Scientist: The target is the transcriptional regulator SlyA from Oscillospiraceae: MRDDDSFAVISKIRRGMEVMLLEALKQAGVSGIAPSHGQILLALFDGRRLPMNELAEQIGKTPQTVTVLVKKLAEMGYLKSERVPADRRSSVVSLTEQGERLKPVFQSVCRQLQETQYRGLSQEEIVQLRRMLAVVAENFSAYSREEDIPNV

The starting minibinder is: SFMKKLIPFLKELIKYIPDPEAKAEIQEELKEIIKNGSYIQREVFRILEKAEQKVDEEDFEKVLKKYGIDEEDLNMLLFFDDFFSGGEEEEEQ

The predicted pose of the binder on its target:
Amino acid sequence: MRDDDSFAVISKIRRGMEVMLLEALKQAGVSGIAPSHGQILLALFDGRRLPMNELAEQIGKTPQTVTVLVKKLAEMGYLKSERVPADRRSSVVSLTEQGERLKPVFQSVCRQLQETQYRGLSQEEIVQLRRMLAVVAENFSAYSREEDIPNV
Amino acid sequence: SFMKKLIPFLKELIKYIPDPEAKAEIQEELKEIIKNGSYIQREVFRILEKAEQKVDEEDFEKVLKKYGIDEEDLNMLLFFDDFFSGGEEEEEQ
């Protein structure tokens, strides 16, 4: 059992990636982005303007939750919301110019993560690593189904 | 829009799945999303990841090029969608 440290290694890898992501975002002048903030940003990176209720539906959150998150991101300068002239209760959400500049930052961080995780591995080793990780991930697929995960 | 490209991309990608049972399962999941007209980003990405795992790398790259999908953009979106979905502790009051 002491020779099998794969659980601890996987946890260490994930935490290292998280730290690296947060440090890279901080260096780009980005801080305070929580996971649900990230989901909203991803939904808007293609340049869409989405009604608040459609944004909530797309990320699988309640409209009340999304309203709070949008307000926080707007205070940070990344989003803007505008009322629909024909319906004062309806708001449309989109990225500001500052928010649009986050997309290349996220892309750059993704490249840095890939470079770091593969450092010291040959091309053949990278292929084998990805294959073995896919097998391991598949062994847990029954526990990743959304209907089986509590929604808090 | 990027999501507009993903649905026809997924329909084509699924055709390359060699296991007929996996293909049928993934096809049905995609049909359900299309039927509901609700393209929840997380659900679309989960189906895409399932299909990618069942298709070899050559076929995956071929379909990416056919649909003009930037692999770097797709990798970024898939990675951060998984990353952000796993960390809900702060925003669920």

Colleague: All structures and binding outcomes here are computer predictions, not measurements.

Scientist: What happens with the binder substitution p.Phe83Tyr?

Colleague: Predicted affinity rises, making this candidate the reference. In the binder's fifth helix, phenylalanine lies against the target's Arg14, Glu18 and Leu21, with a backbone hydrogen bond to Arg14. Tyrosine keeps only Leu21, so the local contacts don't explain the gain, though binder Gln41 adds a hydrogen bond to target Gln58.

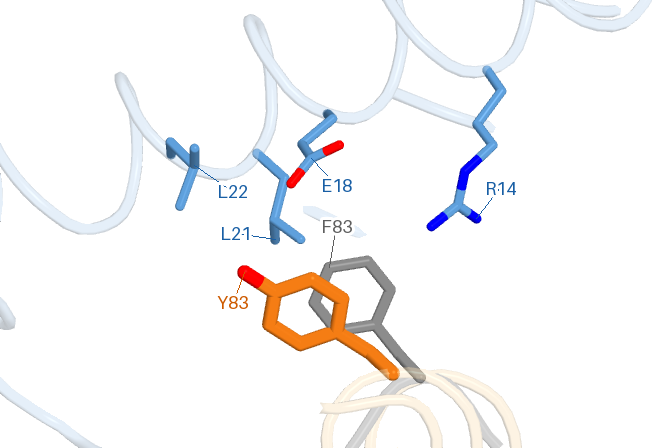
Position 83 in p.Phe83Tyr near target Arg14, Glu18, Leu21 and Leu22, with the old side chain gray, the new orange and target residues blue. Dashes in these pictures mark polar contacts in a single prediction; the text counts only contacts that most of the models share.

Scientist: And p.Ser1Tyr/p.Met76His?

Colleague: The modelled interaction gets much weaker, and no reliable binding arrangement emerges. Binder Ser1 only grazes the target, whereas Met76 nestles among the target's Phe45, Lys103, Phe106, Gln107 and Cys110. A rigid, polar histidine may fit poorly where flexible methionine sits, but the two substitutions aren't separated.

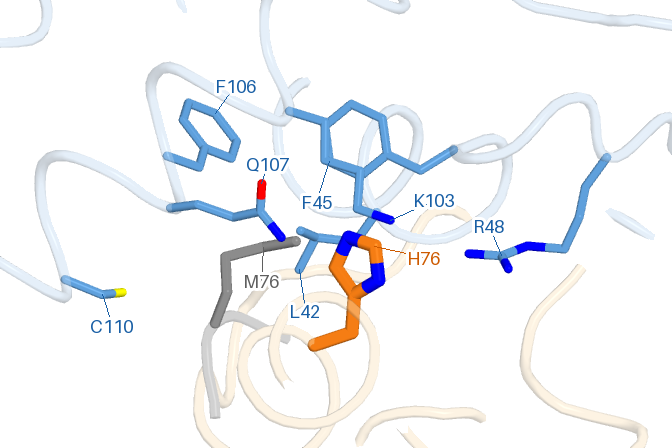
The p.Met76His substitution, overlaid on the earlier pose, near target Phe45, Lys103, Phe106, Gln107 and Cys110.

Scientist: What about reversing a charge with p.Glu61Lys?

Colleague: Predicted affinity holds steady, so the reference stays. Neither side chain makes a lasting target contact from this spot in the binder's fourth helix, which probably makes the charge unimportant.

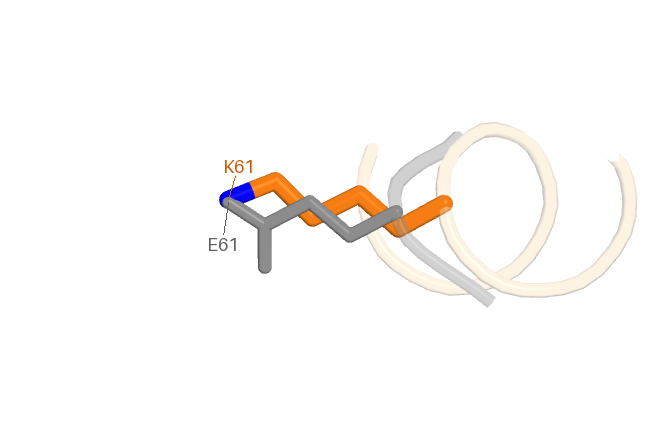
The p.Glu61Lys substitution, with no target residue close enough to show.

Scientist: How does p.Gln41Arg fare?

Colleague: The modelled interaction is about as strong as before, and glutamine stays. In the binder's third helix, arginine keeps the backbone hydrogen bond to target Gln58 but loses the other one. New packing against target Leu42 and Ala43 may compensate.

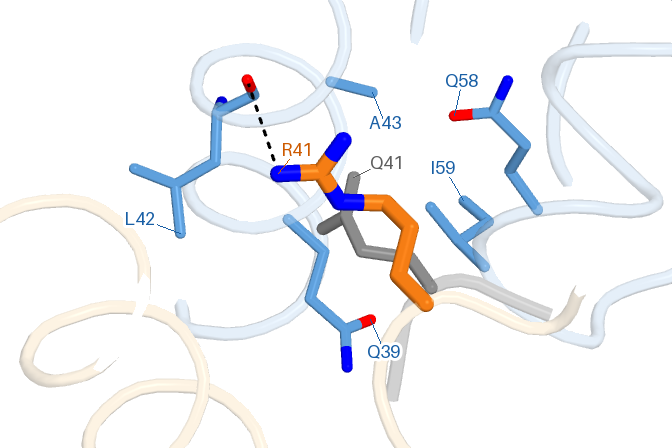
The p.Gln41Arg substitution near target Leu42, Ala43 and Gln58.

Scientist: What does p.Asp73Asn/p.Asp81Glu do?

Colleague: It strengthens the modelled interaction, and both substitutions enter the reference. Binder Asp73 forms a salt bridge with target Lys103 and a hydrogen bond with Gln107, but sits close to the target's negative Asp46. Neutral asparagine hydrogen-bonds to both Asp46 and Lys103, plausibly relieving repulsion. Further along the fifth helix, the longer Glu81 reaches a hydrogen bond with target Gln39, which aspartate only brushes. Either could account for the gain.

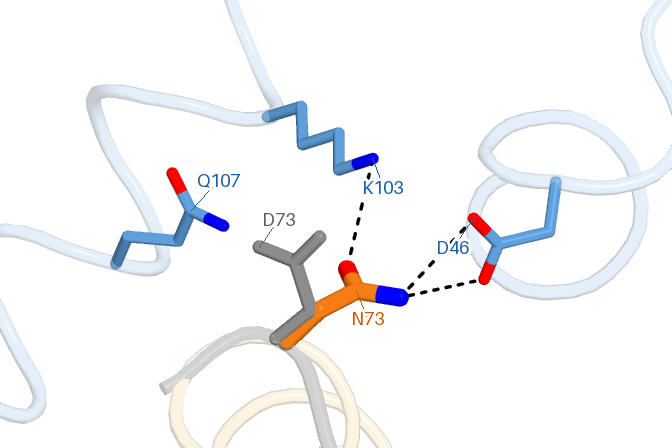
The p.Asp73Asn substitution near target Asp46, Lys103 and Gln107.

Scientist: And p.Phe79Ile/p.Phe84Tyr?

Colleague: Predicted affinity falls sharply, with no dependable placement of the binder. Its Phe79 normally covers target Leu21, Cys110 and Leu113, while its Phe84 meets target Ile33, Pro35, Gly38, Leu42 and Phe106. Isoleucine might underfill the first patch, or tyrosine's hydroxyl might be unwelcome in the largely nonpolar second.

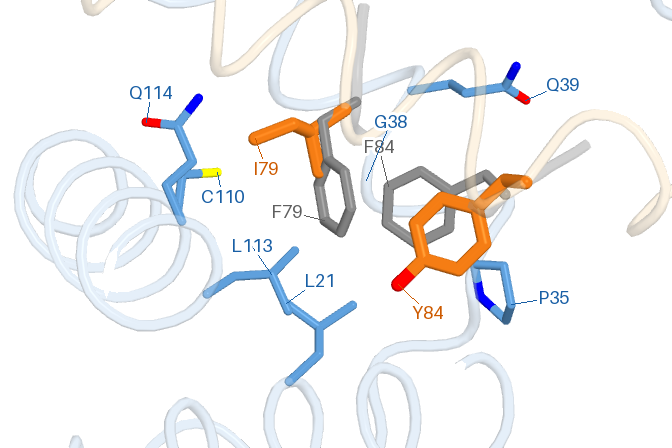
The p.Phe79Ile/p.Phe84Tyr substitutions near target Leu21, Pro35, Gly38, Cys110 and Leu113.

Scientist: Where does p.Glu81Arg/p.Gln93Asp lead?

Colleague: To a far weaker modelled interaction. Arginine gives up binder Glu81's hydrogen bond to target Gln39 and merely skims Leu42. Binder Gln41 also loses hydrogen bonds to target Gln39 and Gln58. The binder's last residue has little contact in either form, so I suspect position 81, without proof.

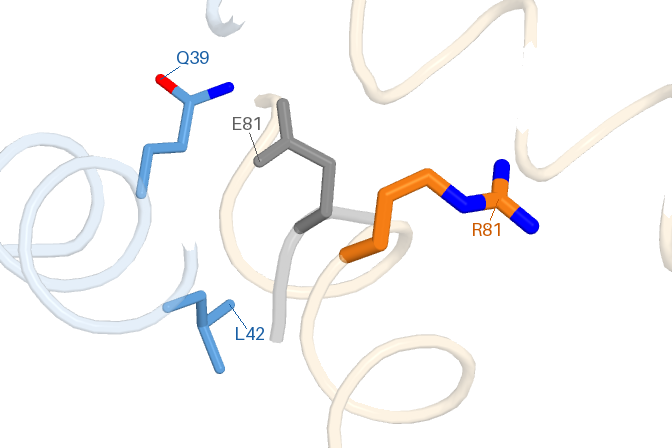
The p.Glu81Arg substitution near target Gln39 and Leu42.

Scientist: How about p.Arg42Leu/p.Phe80Leu?

Colleague: Predicted affinity drops steeply. Binder position 42 is marginal to the interface either way. Binder Phe80, however, spans target Leu21, Leu42, Phe106, Val109 and Cys110, and leucine loses Leu21 and Val109. That suggests the patch needs an aromatic ring's bulk as well as its hydrophobicity, though the substitutions come together.

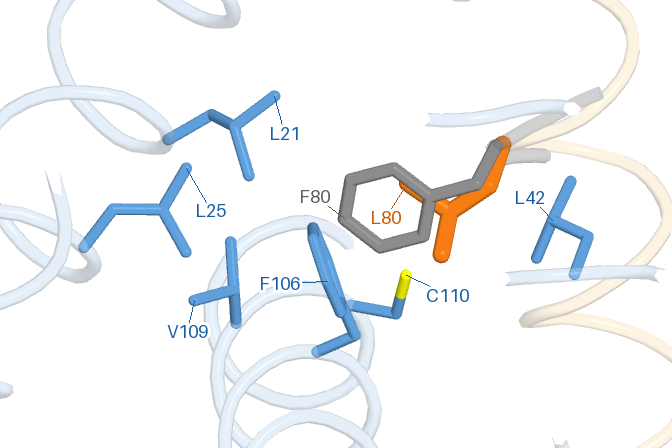
The p.Phe80Leu substitution near target Leu21, Leu42, Phe106, Val109 and Cys110.

Scientist: What comes of p.Phe2Tyr/p.Gly87Lys?

Colleague: The modelled interaction gets stronger, and this candidate becomes the reference. In the binder's first helix, position 2 shifts its packing from target Asp46 to Arg48. Where binder Gly87 hardly reaches target Pro35, lysine rests against it and forms a salt bridge with Glu18. Binder Tyr83 now hydrogen-bonds to that glutamate too, and binder Glu88 pairs with target Lys61. These polar links are an attractive explanation, but Tyr2 may contribute.

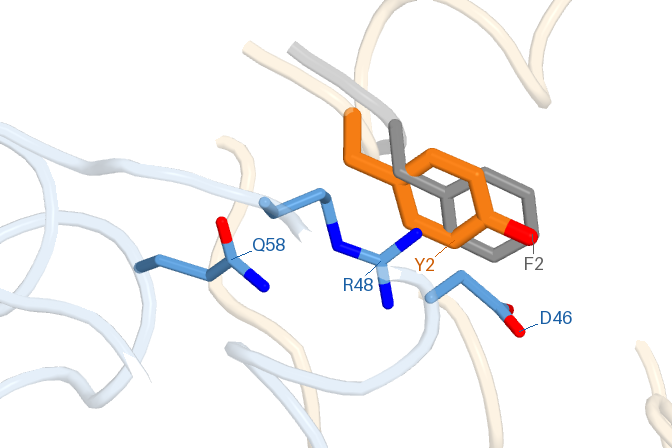
The p.Phe2Tyr substitution near target Asp46, Arg48 and Gln58.

Scientist: And p.Gln41Arg/p.Glu88Asp?

Colleague: Predicted affinity falls. Binder Arg41 again trades a hydrogen bond to target Gln58 for packing on Leu42 and Ala43. The shorter Asp88 keeps the salt bridge to target Lys61 but loses Pro35, and binder Glu81 lets go of target Gln39. Arginine alone was neutral in an earlier reference, which points tentatively to the aspartate.

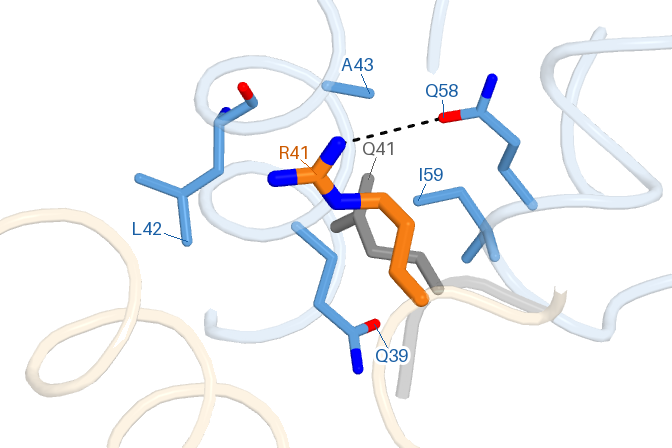
The p.Gln41Arg substitution near target Gln39, Leu42, Ala43 and Gln58.

Scientist: What happens with p.Arg42Tyr/p.Lys54Gly?

Colleague: The modelled interaction weakens greatly. Neither binder position has much target contact before or after, so direct contacts don't explain it. Glycine could loosen the third helix, and nearby binder Glu52 does lose its salt bridge to target Arg130.

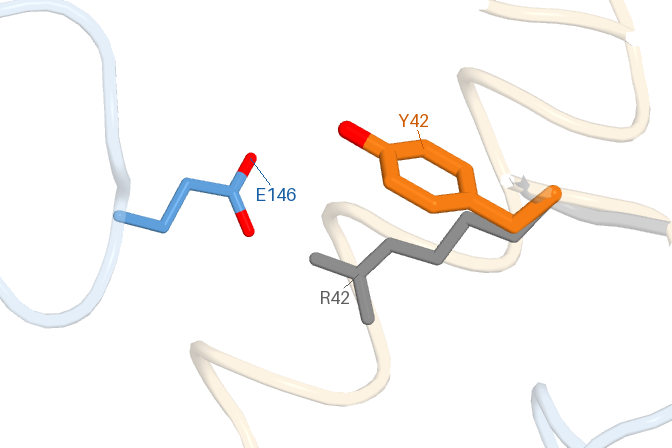
The p.Arg42Tyr substitution near target Glu146.

Scientist: How does p.Ser1Gly/p.Ile40Thr compare?

Colleague: Predicted affinity goes down. Binder Gly1 gains a backbone hydrogen bond to target Glu54, where serine has no stable contact. But in the loop before the binder's third helix, replacing Ile40 with smaller, polar threonine moves its packing from target Gly60 to Gln58. Neighboring Gln41 loses packing and a hydrogen bond there, perhaps because the loop shifts.

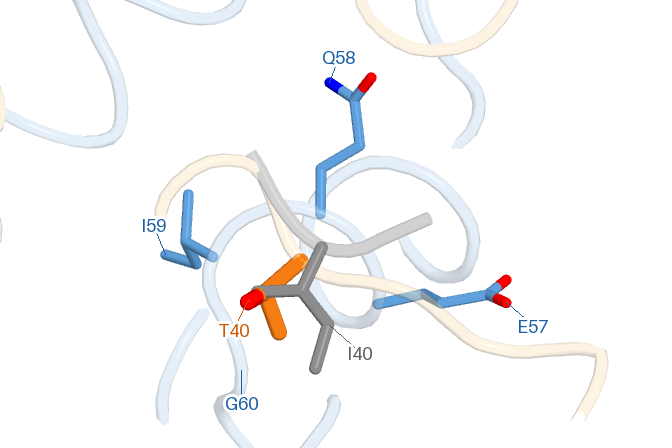
The p.Ile40Thr substitution near target Glu57, Gln58, Ile59 and Gly60.

Scientist: And p.Ile40Thr/p.Asn75Ala?

Colleague: This also gives a weaker modelled interaction. Binder Thr40 only skims the target from Glu57 to Gly60, while binder position 75 makes no persistent contact as either residue. Threonine is common to both declines, making it the likelier cause.

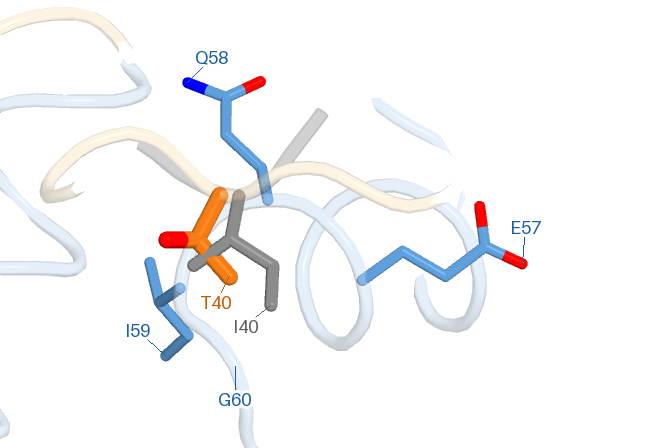
The p.Ile40Thr substitution beside target Glu57 through Gly60.

Scientist: What about p.Ser1Gly alone?

Colleague: Predicted affinity is essentially unchanged, and the reference keeps serine. The backbone hydrogen bond to target Glu54 reappears without net benefit, while binder Glu52 loses its bridge to target Arg130. This supports attributing the earlier paired decline to the binder's Thr40.

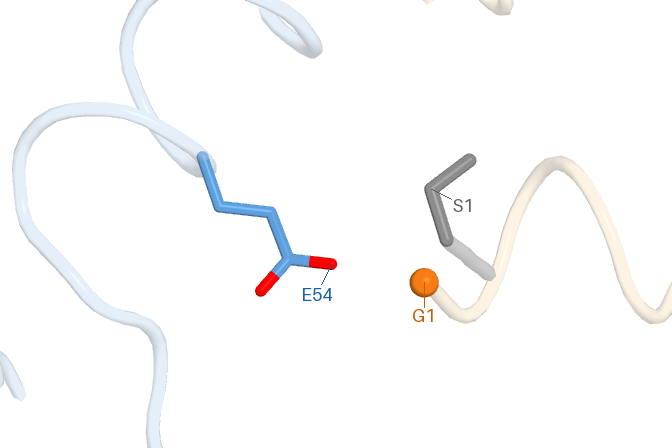
The p.Ser1Gly substitution near target Glu54.

Scientist: What does p.Ile40Pro/p.Phe79Gln do?

Colleague: It makes the modelled interaction much weaker. Binder Pro40 loses the packing on target Gly60 and may constrain the loop. Polar Gln79 retains target Cys110 but leaves Leu21 and Leu113, which suit a hydrophobic partner. Binder Gln41 and Glu81 also lose their hydrogen bonds to target Gln39. Both substitutions could be costly.

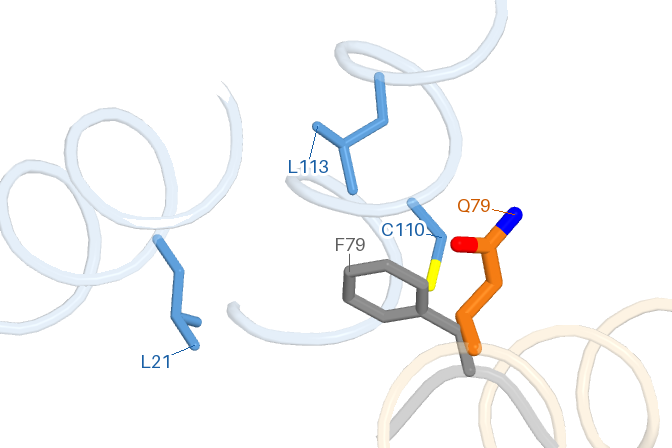
The p.Phe79Gln substitution near target Leu21, Cys110 and Leu113.

Scientist: And swapping charges with p.Glu72Arg/p.Lys87Glu?

Colleague: Predicted affinity plunges. Binder Glu72's salt bridge to target Arg111 disappears, as does binder Lys87's to target Glu18. Glu87 still touches target Pro35 but puts a negative charge beside Glu18, which also loses its hydrogen bond from binder Tyr83. Charge matching appears important, though each position's share is unknown.

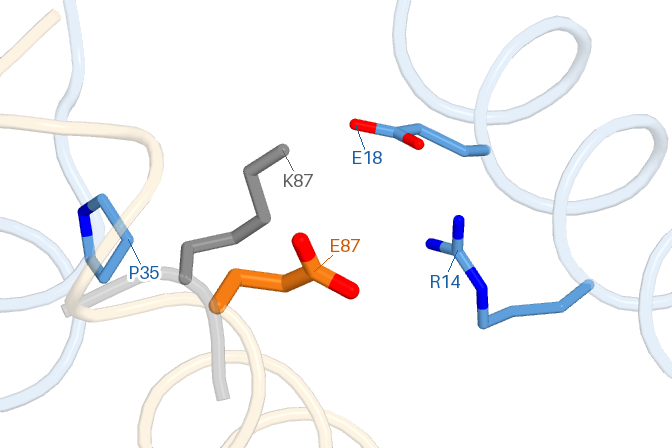
The p.Lys87Glu substitution near target Arg14, Glu18 and Pro35.

Scientist: How does p.Ser38Lys turn out?

Colleague: The modelled interaction stays about level, so serine remains. Neither residue at this binder loop position engages the target consistently, and the added charge finds no partner.

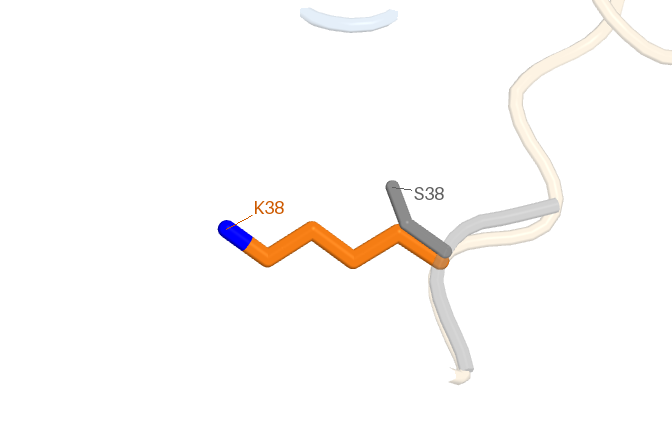
The p.Ser38Lys substitution, with no target residue within drawing range.

Scientist: And p.Gln41Val/p.Phe79Trp?

Colleague: Predicted affinity falls a long way. Binder Val41 keeps its packing and backbone hydrogen bond with target Gln58, but loses glutamine's other hydrogen bonds to Gln58 and the Gln39 backbone. Bulkier Trp79 retains target Leu21 and Leu113 but loses Cys110. Lost polar anchoring, a poorly fitting ring or both could be responsible.

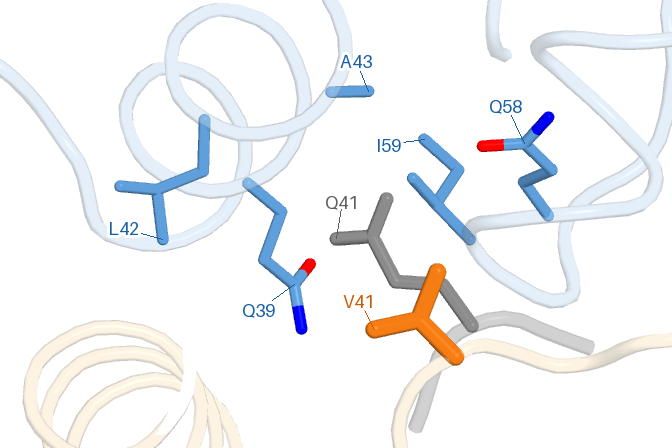
The p.Gln41Val substitution near target Gln39, Leu42, Ala43 and Gln58.

Scientist: Which design comes out best overall?

Colleague: The reference carrying p.Phe2Tyr/p.Asp73Asn/p.Asp81Glu/p.Phe83Tyr/p.Gly87Lys. Its predicted affinity is far above the starting design's, and its interface is modelled with confidence.

Its sequence is: SYMKKLIPFLKELIKYIPDPEAKAEIQEELKEIIKNGSYIQREVFRILEKAEQKVDEEDFEKVLKKYGIDEENLNMLLFFEDYFSGKEEEEEQ

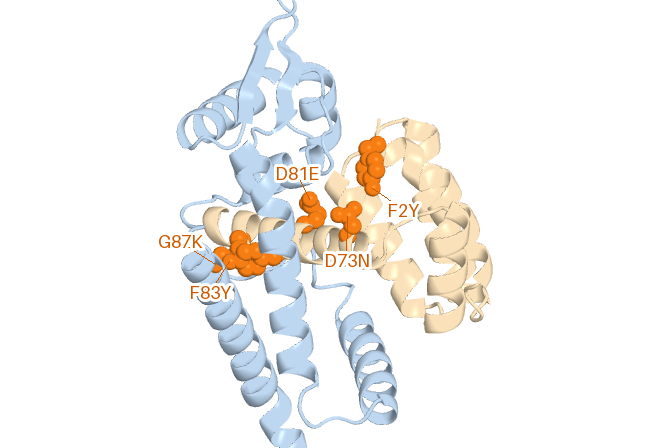
The whole final complex, with the target pale blue, the binder pale orange and side chains that differ from the start as orange spheres.

Scientist: So what does this target want from a binder?

Colleague: The predictions favor a hydrophobic face on the fifth helix: Met76 and phenylalanines at 79, 80 and 84, covering the target's Leu21, Pro35, Leu42, Phe106, Cys110 and Leu113. Around it they favor matched polar partners: binder Tyr83 and Lys87 for target Glu18, Glu72 for target Arg111, Glu81 for target Gln39, Glu88 for target Lys61, and neutral Asn73 between target Asp46 and Lys103. Outside that helix, binder Ile40 and Gln41 hold the target around Gln58 and Gly60, and binder Tyr2 rests on target Arg48.

Mostly on the evidence of paired substitutions, the predictions argue against resizing the hydrophobic core residues or making them polar, reversing paired charges, putting threonine or proline at binder position 40, and possibly placing glycine in the third helix.